The target is an archaeal acyl carrier protein.

Target sequence: MTLDEEFKKQTVQLIEQTLELYKSAGVSPRIGEVWDVKNIGDFLCGFFVGEMVGSALSAFQVYHHREPTADEHMEIVNLVENYSKLIQEFFAKFN

Starting nanobody, numbered sequentially along the chain: QVQLVESGGGLAKPGGSLRLSCVATGTISNFFKVGWYRQAPGKDRELVAEIIGRFFVNYADSVKGRFTISRDDAKNAVYLQMSDLKSEDTAVYYCNIVRPRDVFDLRDVDAYWGQGTRVTVSS

The predicted pose of the binder on its target:
């Protein structure tokens, strides 16, 4: 099965809304209390990608009342990765 | 149903410090935003500090460098450490926690507020 178009649109909108919420925020100094991070921007970028994939997977279960197939899981990952340039450029400001 | 209980308010002298606490009756690990607002008599409620997601913070310009927000998810708590207090910090301080109703729409939210804790800064 493949992801429906409304689900894809909502996933993209989530990416955009979440970046907008972070747009003017500073980074918490407490990040170093848990993580030994050499590059803050790269760390936040990876964490954000994980957040978006995880949120979409959670929403999938809410919408469809089942686990995604392996193909649907990969479609979700690919959908987020289609925005990699936008995402990386956003978090580069914290390097 | 989430309920919030603030504590730590009181009377302080200028230059003094207070630590506000907000404890929730349920887990706060999934809340997208947690924060503190304040309202002085005759004024609109204003943002003081907020944590957005796990790693992002905002502060009102008037409190930057003097106040620090933090959260402790294991204790379901949000804190505001206030230092170098000024008379203009006198207000009722409200804890605020925000959860999306739908994971895909961060504008459609459930917002929870405490009843407030009073802070008075006077010489």
């Amino acid at each position: 099965m493949t992801l429906d178009e409304e689900f894809k649109k909502q996933t993209v909108q989530l990416i955009e809304q979440t970046l907008e919420l972070y747009k003017s925020a500073g980074v918490s100094p407490r990040i170093g209390e848990v993580w030994d991070v050499k590059n803050i921007g790269d760390f936040l970028c990876g964490f954000f990608v994980g957040e978006m994939v995880g949120s979409a997977l959670s929403a999938f279960q809410v919408y469809h009342h089942r686990e995604p197939t392996a193909d649907e899981h990969m479609e979700i990952v690919n959908l987020v990765e289609n925005y990699s340039k936008l995402i990386q450029e956003f978090f580069a400001k914290f390097n | 149903q989430v309920q919030l209980v603030e504590s730590g308010g009181g009377l302080a002298k200028p230059g003094g410090s207070l630590r506000l606490s907000c404890v929730a009756t349920g887990t706060i690990s999934n809340f997208f935003k947690v924060g503190w607002y304040r309202q002085a008599p005759g004024k609109d409620r204003e943002l003081v500090a907020e944590i957005i997601g796990r790693f992002f913070v905002n502060y009102a310009d008037s409190v930057k460098g003097r106040f620090t927000i933090s959260r402790d998810d294991a204790k379901n708590a949000v804190y505001l450490q206030m230092s170098d207090l000024k008379s203009e910090d006198t207000a009722v301080y409200y804890c605020n926690i925000v959860r999306p109703r739908d994971v895909f729409d961060l504008r459609d939210v459930d917002a929870y507020w405490g009843q407030g804790t009073r802070v008075t800064v006077s010489s």

Every structure and binding outcome described here is computed rather than measured.

## Candidate 1

I52V+G53S+F55E alters the binder's CDR2 loop, where I52 touches target Y22 and G53 has no steady partner. Binder F55 sits among target I31, W35, F43, L44 and F47, with a backbone hydrogen bond to target S28. The variant is predicted to bind far more loosely and cannot be placed reliably. A charge in that hydrophobic pocket is a plausible cause, though the replacements are not separated. The starting sequence remains the working design.

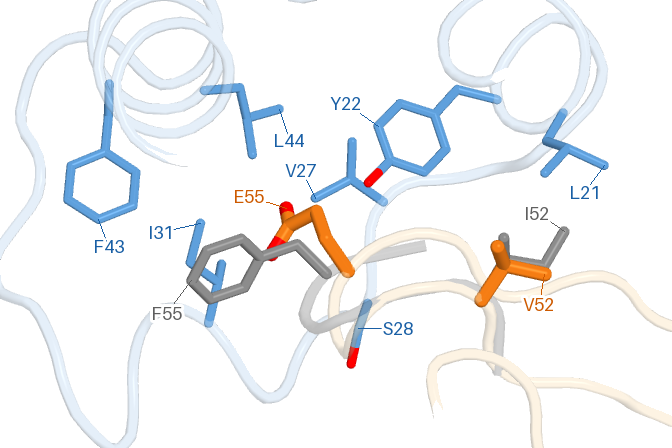
F55E+I52V overlaid on the earlier pose near target Y22, I31 and F43, with old side chains gray, new ones orange and target residues blue. Only one of the repeated predictions is pictured each time, with dashes for its possible hydrogen bonds; the text goes by what most predictions agree on, which may be fewer bonds.

## Candidate 2

V57I enlarges a residue that touches target S28 and hydrogen-bonds to the backbone of target G26. The predicted effect is negligible, and the replacement is not kept. Both contacts persist, and binder I52 also reaches target L21. A bond between backbones probably depends little on this side chain.

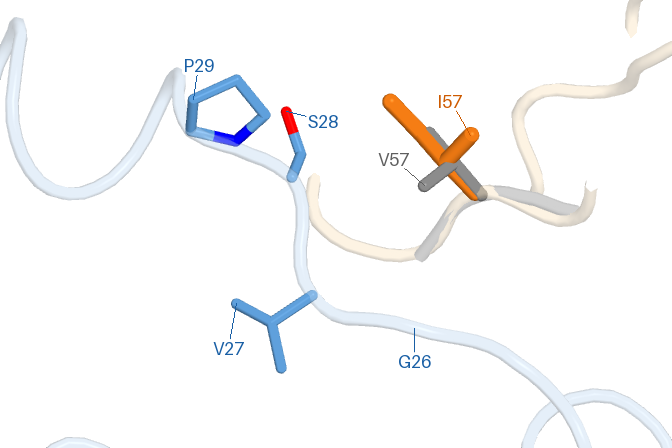
V57I beside target G26, V27, S28 and P29.

## Candidate 3

F55N puts a small amide in place of the ring lying against target I31, F43 and F47. The variant is expected to fall far short of the working design. No dependable binding mode emerges, suggesting that asparagine is too small and polar for this pocket.

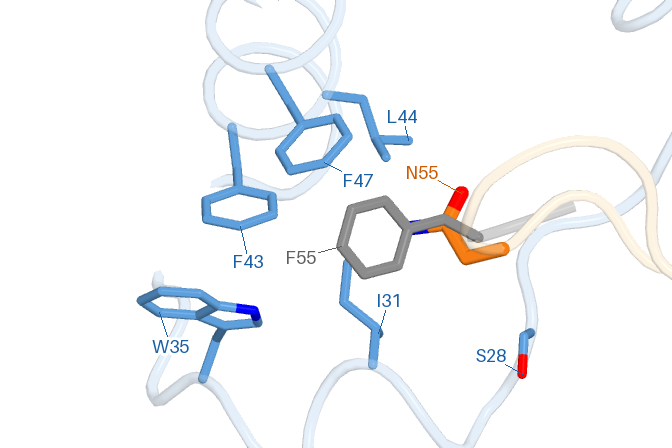
F55N overlaid on the earlier pose, with target I31, W35, F43 and F47.

## Candidate 4

G53L+D102V+F104Y changes the contact-free G53 and two CDR3 residues: D102, which grazes target Y63, and F104, which nestles among target F7, Q10, T11, L14, A59 and Y63. With these applied, predicted binding is reduced. The binder adopts a different pose: its L53 meets target L14, its V102 meets target G26 to S28, and its Y104 enters the target's I31/F43/F47 pocket, hydrogen-bonding to W35 there. No single replacement can be blamed for the rearrangement.

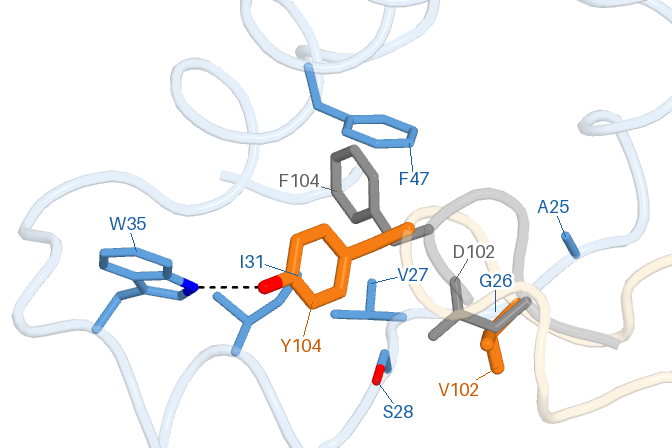
F104Y+D102V near target G26, S28, W35 and F47, with the old binder overlaid on the new pose.

## Candidate 5

V103Y introduces a ring where valine touches target S55 and A59. The prediction is essentially no change in binding, so valine stays. Tyrosine lies against target S58, A59 and V62, apparently trading one patch of helix surface for a comparable one.

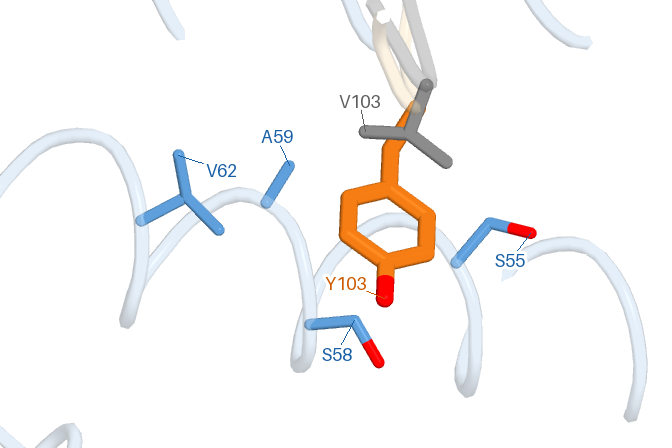
V103Y with target S55, S58, A59 and V62.

## Candidate 6

F55L places an aliphatic side chain in the pocket where phenylalanine touches target I31, W35, F43, L44 and F47. Modelled binding worsens. Leucine keeps the backbone bond to target S28 but loses target W35 and F43, suggesting that the pocket needs a ring's reach as well as hydrophobicity.

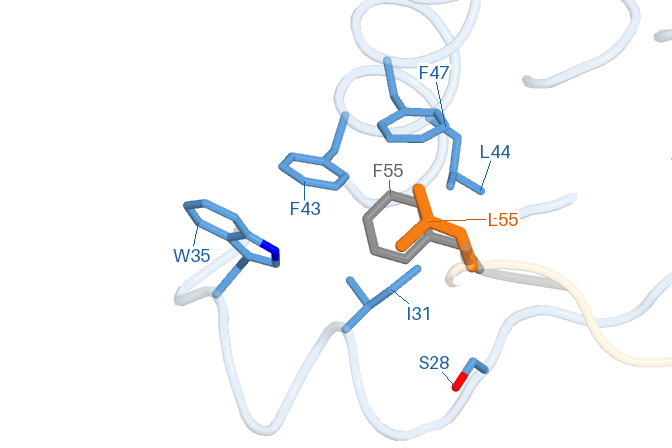
F55L among target I31, W35, F43, L44 and F47.

## Candidate 7

F32H+F104I replaces the CDR1 ring touching target L21 and the CDR3 ring between target F7, L14 and A59. The variant is predicted to bind much more loosely. Its position is unresolved; lost nonpolar surface at either site could be responsible.

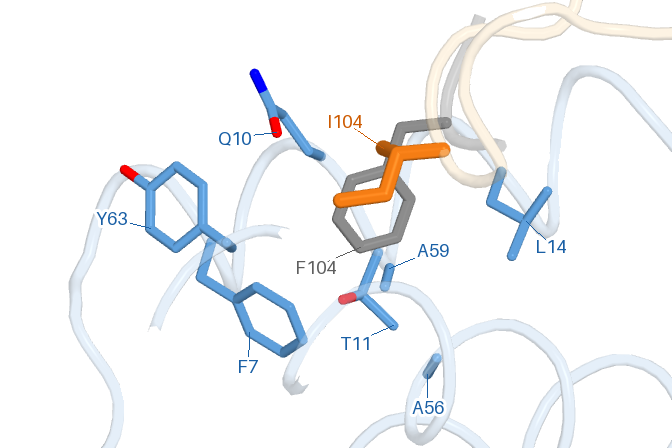
F104I with target F7, T11, L14 and A59.

## Candidate 8

F56I removes the ring that contacts target Y22, A25, L44 and F94. The computed result is a large reduction in binding. No reliable complex forms in the model, perhaps because branched isoleucine cannot match a flat ring in this aromatic-lined site.

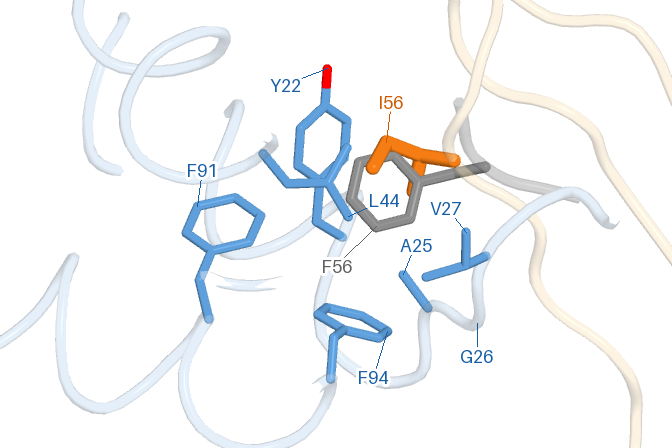
F56I near target Y22, A25, L44 and F94.

## Candidate 9

F55H substitutes imidazole for the phenyl ring beside target I31, F43 and F47. This variant is expected to trail the working design by a wide margin. It has no well-defined placement. Aromaticity alone seems insufficient when the ring is smaller and much more polar.

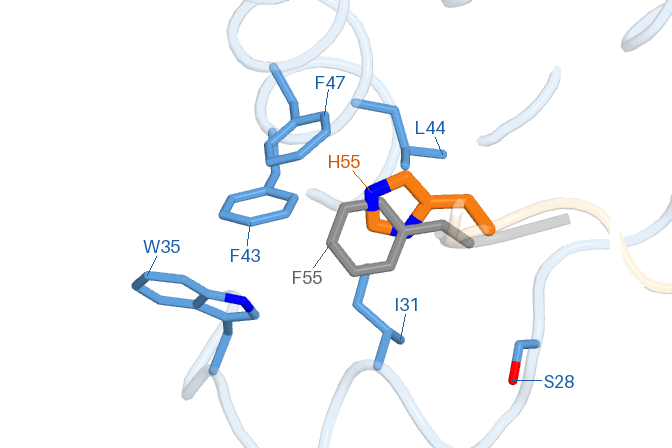
F55H superposed on the earlier pose, with target I31, W35, F43 and F47.

## Candidate 10

F56Y adds a hydroxyl to the ring touching target Y22, A25, L44 and F94. With it applied, modelled binding is greatly reduced. The pose is uncertain, but the hydroxyl may be costly to bury at the nonpolar end of this site.

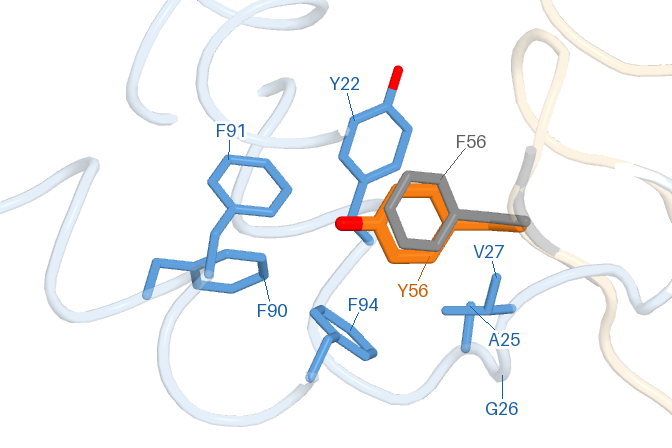
F56Y superposed on the earlier pose, near target Y22, F90, F91 and F94.

## Candidate 11

F56I+D102H+V103I changes the ring against target Y22 and F94, the aspartate grazing target Y63, and the valine on target S55 and A59. The prediction is a far worse binder. It cannot be positioned with confidence. F56I alone behaves similarly, so little can be inferred about the other replacements.

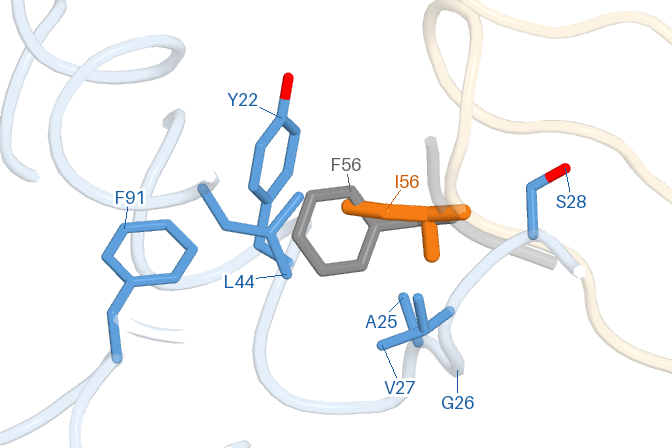
F56I with target Y22, A25, L44 and F91.

## Candidate 12

D105L replaces an aspartate that only brushes target Q17. Predicted binding worsens. Leucine finds no steady partner, and neighbouring binder L106 loses its backbone hydrogen bond to target Q17. The aspartate may help hold CDR3 in the shape that bond requires.

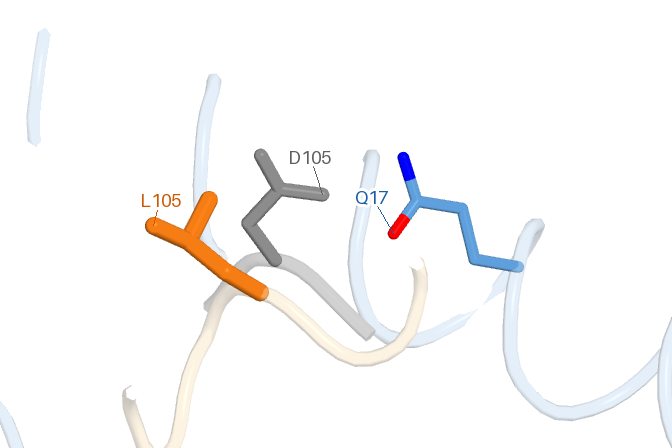
D105L beside target Q17.

## Candidate 13

F56I+V57K changes the ring contacting target Y22 and F94 and the valine running alongside target G26 and S28. The variant is computed to bind far more loosely. No trustworthy pose results. Losing the ring could account for this, leaving lysine's effect unknown.

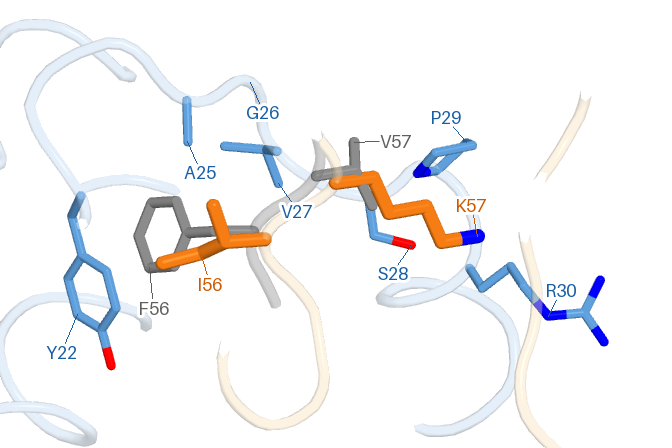
F56I+V57K overlaid on the earlier pose, with target Y22, G26, S28 and R30.

## Candidate 14

N58Y+F104T enlarges the residue touching target A25 and shrinks the one lodged among target F7, L14 and A59. The predicted effect is a sharp loss of binding. The model settles on no clear complex. Threonine probably underfills the phenylalanine's site, although N58Y may contribute.

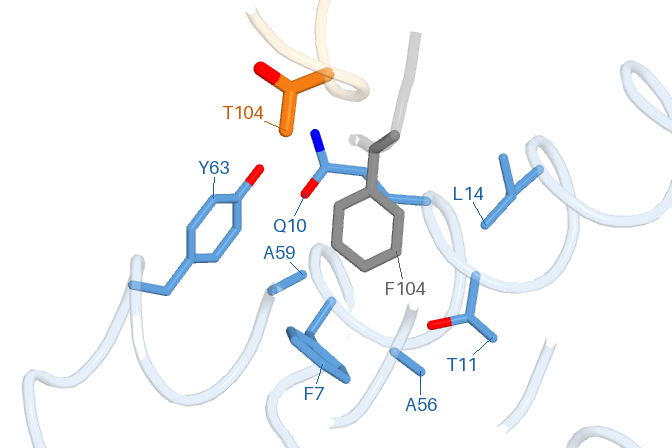
F104T overlaid on the earlier pose, among target F7, L14, A59 and Y63.

## Candidate 15

G53R adds a long, positively charged side chain where glycine makes no steady contact. The variant is expected to surpass the working design, and G53R is carried forward. Arginine rests against target Y22, while binder I52 gains target L21. The benefit plausibly comes from filling unused space beside the tyrosine ring.

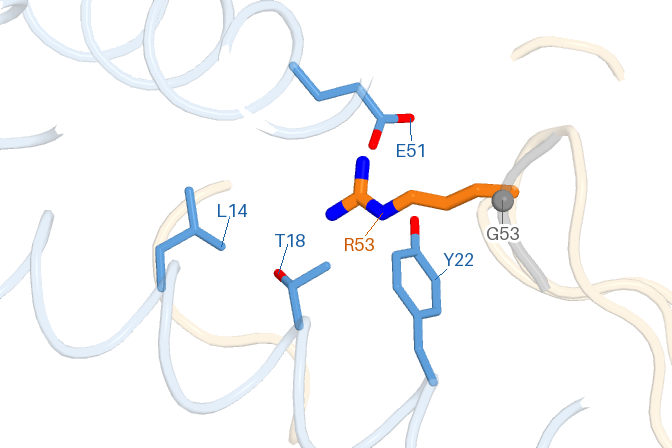
G53R with target L14, T18, Y22 and E51.

## Candidate 16

F55I+N58D replaces the ring touching target I31, F43, L44 and F47 and the asparagine on target A25. With both applied, predicted binding is much reduced. Isoleucine keeps the backbone bond but loses target F43 and L44, and binder L106 loses target L21. Binder D58 hydrogen-bonds to target S24, while binder R53 exchanges packing against target Y22 for a hydrogen bond and forms a salt bridge with target E51. These polar gains apparently cannot offset the lost packing.

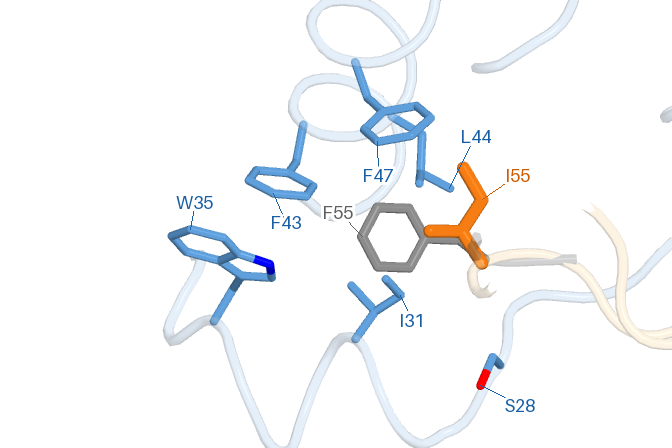
F55I among target I31, F43, L44 and F47.

## Candidate 17

F55Y+F56W enlarges both CDR2 rings, the first touching target I31, F43, L44 and F47, the second target Y22, A25, L44, F91 and F94. The prediction is a better binder, and both replacements join G53R in the working design. Binder Y55 hydrogen-bonds to target W35 and gains target R30 while losing F43; binder W56 keeps its predecessor's partners. Binder R53 now hydrogen-bonds to target Y22, although it and I52 stop packing there, and binder D102 loses a hydrogen bond to target Y63. A satisfied hydroxyl and a broader ring may both help, but their shares are unknown.

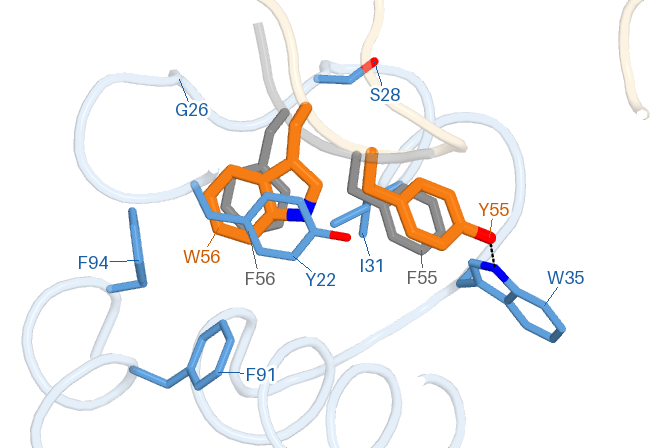
F55Y+F56W with target Y22, I31, W35, F91 and F94.

## Candidate 18

F104Q+L106Y alters the ring among target F7, L14 and A59 and the leucine along target L14, Q17 and T18. Computed binding worsens severely. The variant has no reliable placement. Polar glutamine may suit the first site poorly, and tyrosine may crowd the second.

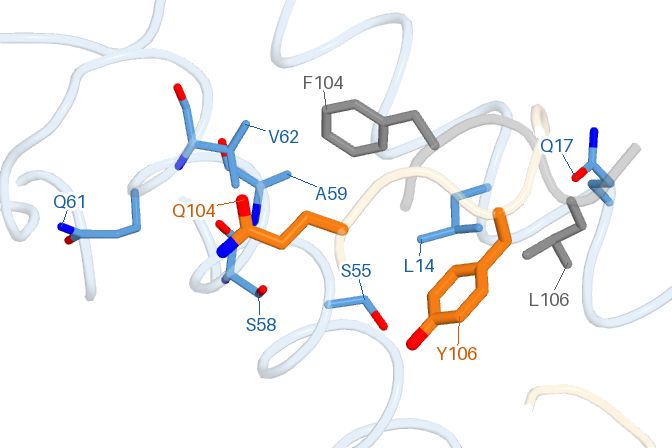
F104Q+L106Y superposed on the earlier pose, near target L14, Q17, S55 and A59.

## Candidate 19

F32L+R54A+N58K changes the ring on target L21, an arginine close to the likewise positive target R30, and the asparagine on target A25. The variant is predicted to bind more tightly, and all three are kept. Binder L32 retains target L21, binder A54 touches target F47, and binder K58 only skims target S24. Binder I52 regains target Y22, and binder W56 adds target G26. Relief of charge repulsion is a reasonable explanation, though R54A is never tested alone.

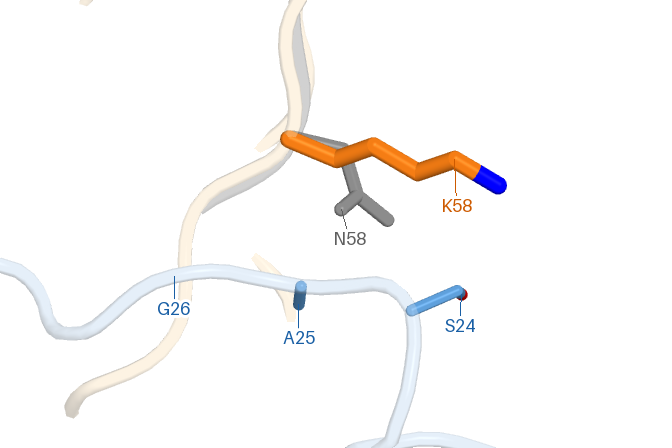
N58K beside target S24, A25 and G26.

## What the predictions favor

The best design carries F32L+G53R+R54A+F55Y+F56W+N58K. It is predicted to bind far better than the start, with a confidently modelled interface.

Final sequence: QVQLVESGGGLAKPGGSLRLSCVATGTISNFLKVGWYRQAPGKDRELVAEIIRAYWVKYADSVKGRFTISRDDAKNAVYLQMSDLKSEDTAVYYCNIVRPRDVFDLRDVDAYWGQGTRVTVSS

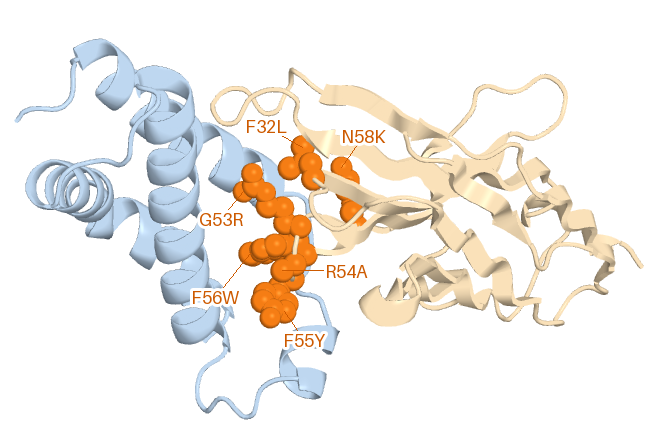
The final complex, with the target pale blue, the binder pale orange and side chains that differ from the start as orange spheres.

The predictions favor large aromatic side chains at binder positions 55 and 56. Position 55 suits phenylalanine or, alongside W56, a tyrosine whose hydroxyl reaches target W35. Position 56 suits phenylalanine or tryptophan against target Y22, F91 and F94. Backbone bonds from binder residues 55 and 57 fasten this segment to target S28 and G26. Arginine is favored over glycine at binder position 53, although the final model shows no steady contact to explain it.

In CDR3, the predictions support keeping F104 and L106 against the helical surface around target L14, with binder D105 between them, though positions 104 and 106 are changed only in combinations. Binder positions 57 and 103 tolerate isoleucine and tyrosine, respectively, and leucine can cover target L21 from position 32.

The predictions disfavor aliphatic, charged or small polar residues at binder position 55, isoleucine or tyrosine at 56, leucine at 105, and probably both loss of the ring at 104 and a positive charge at 54, beside target R30.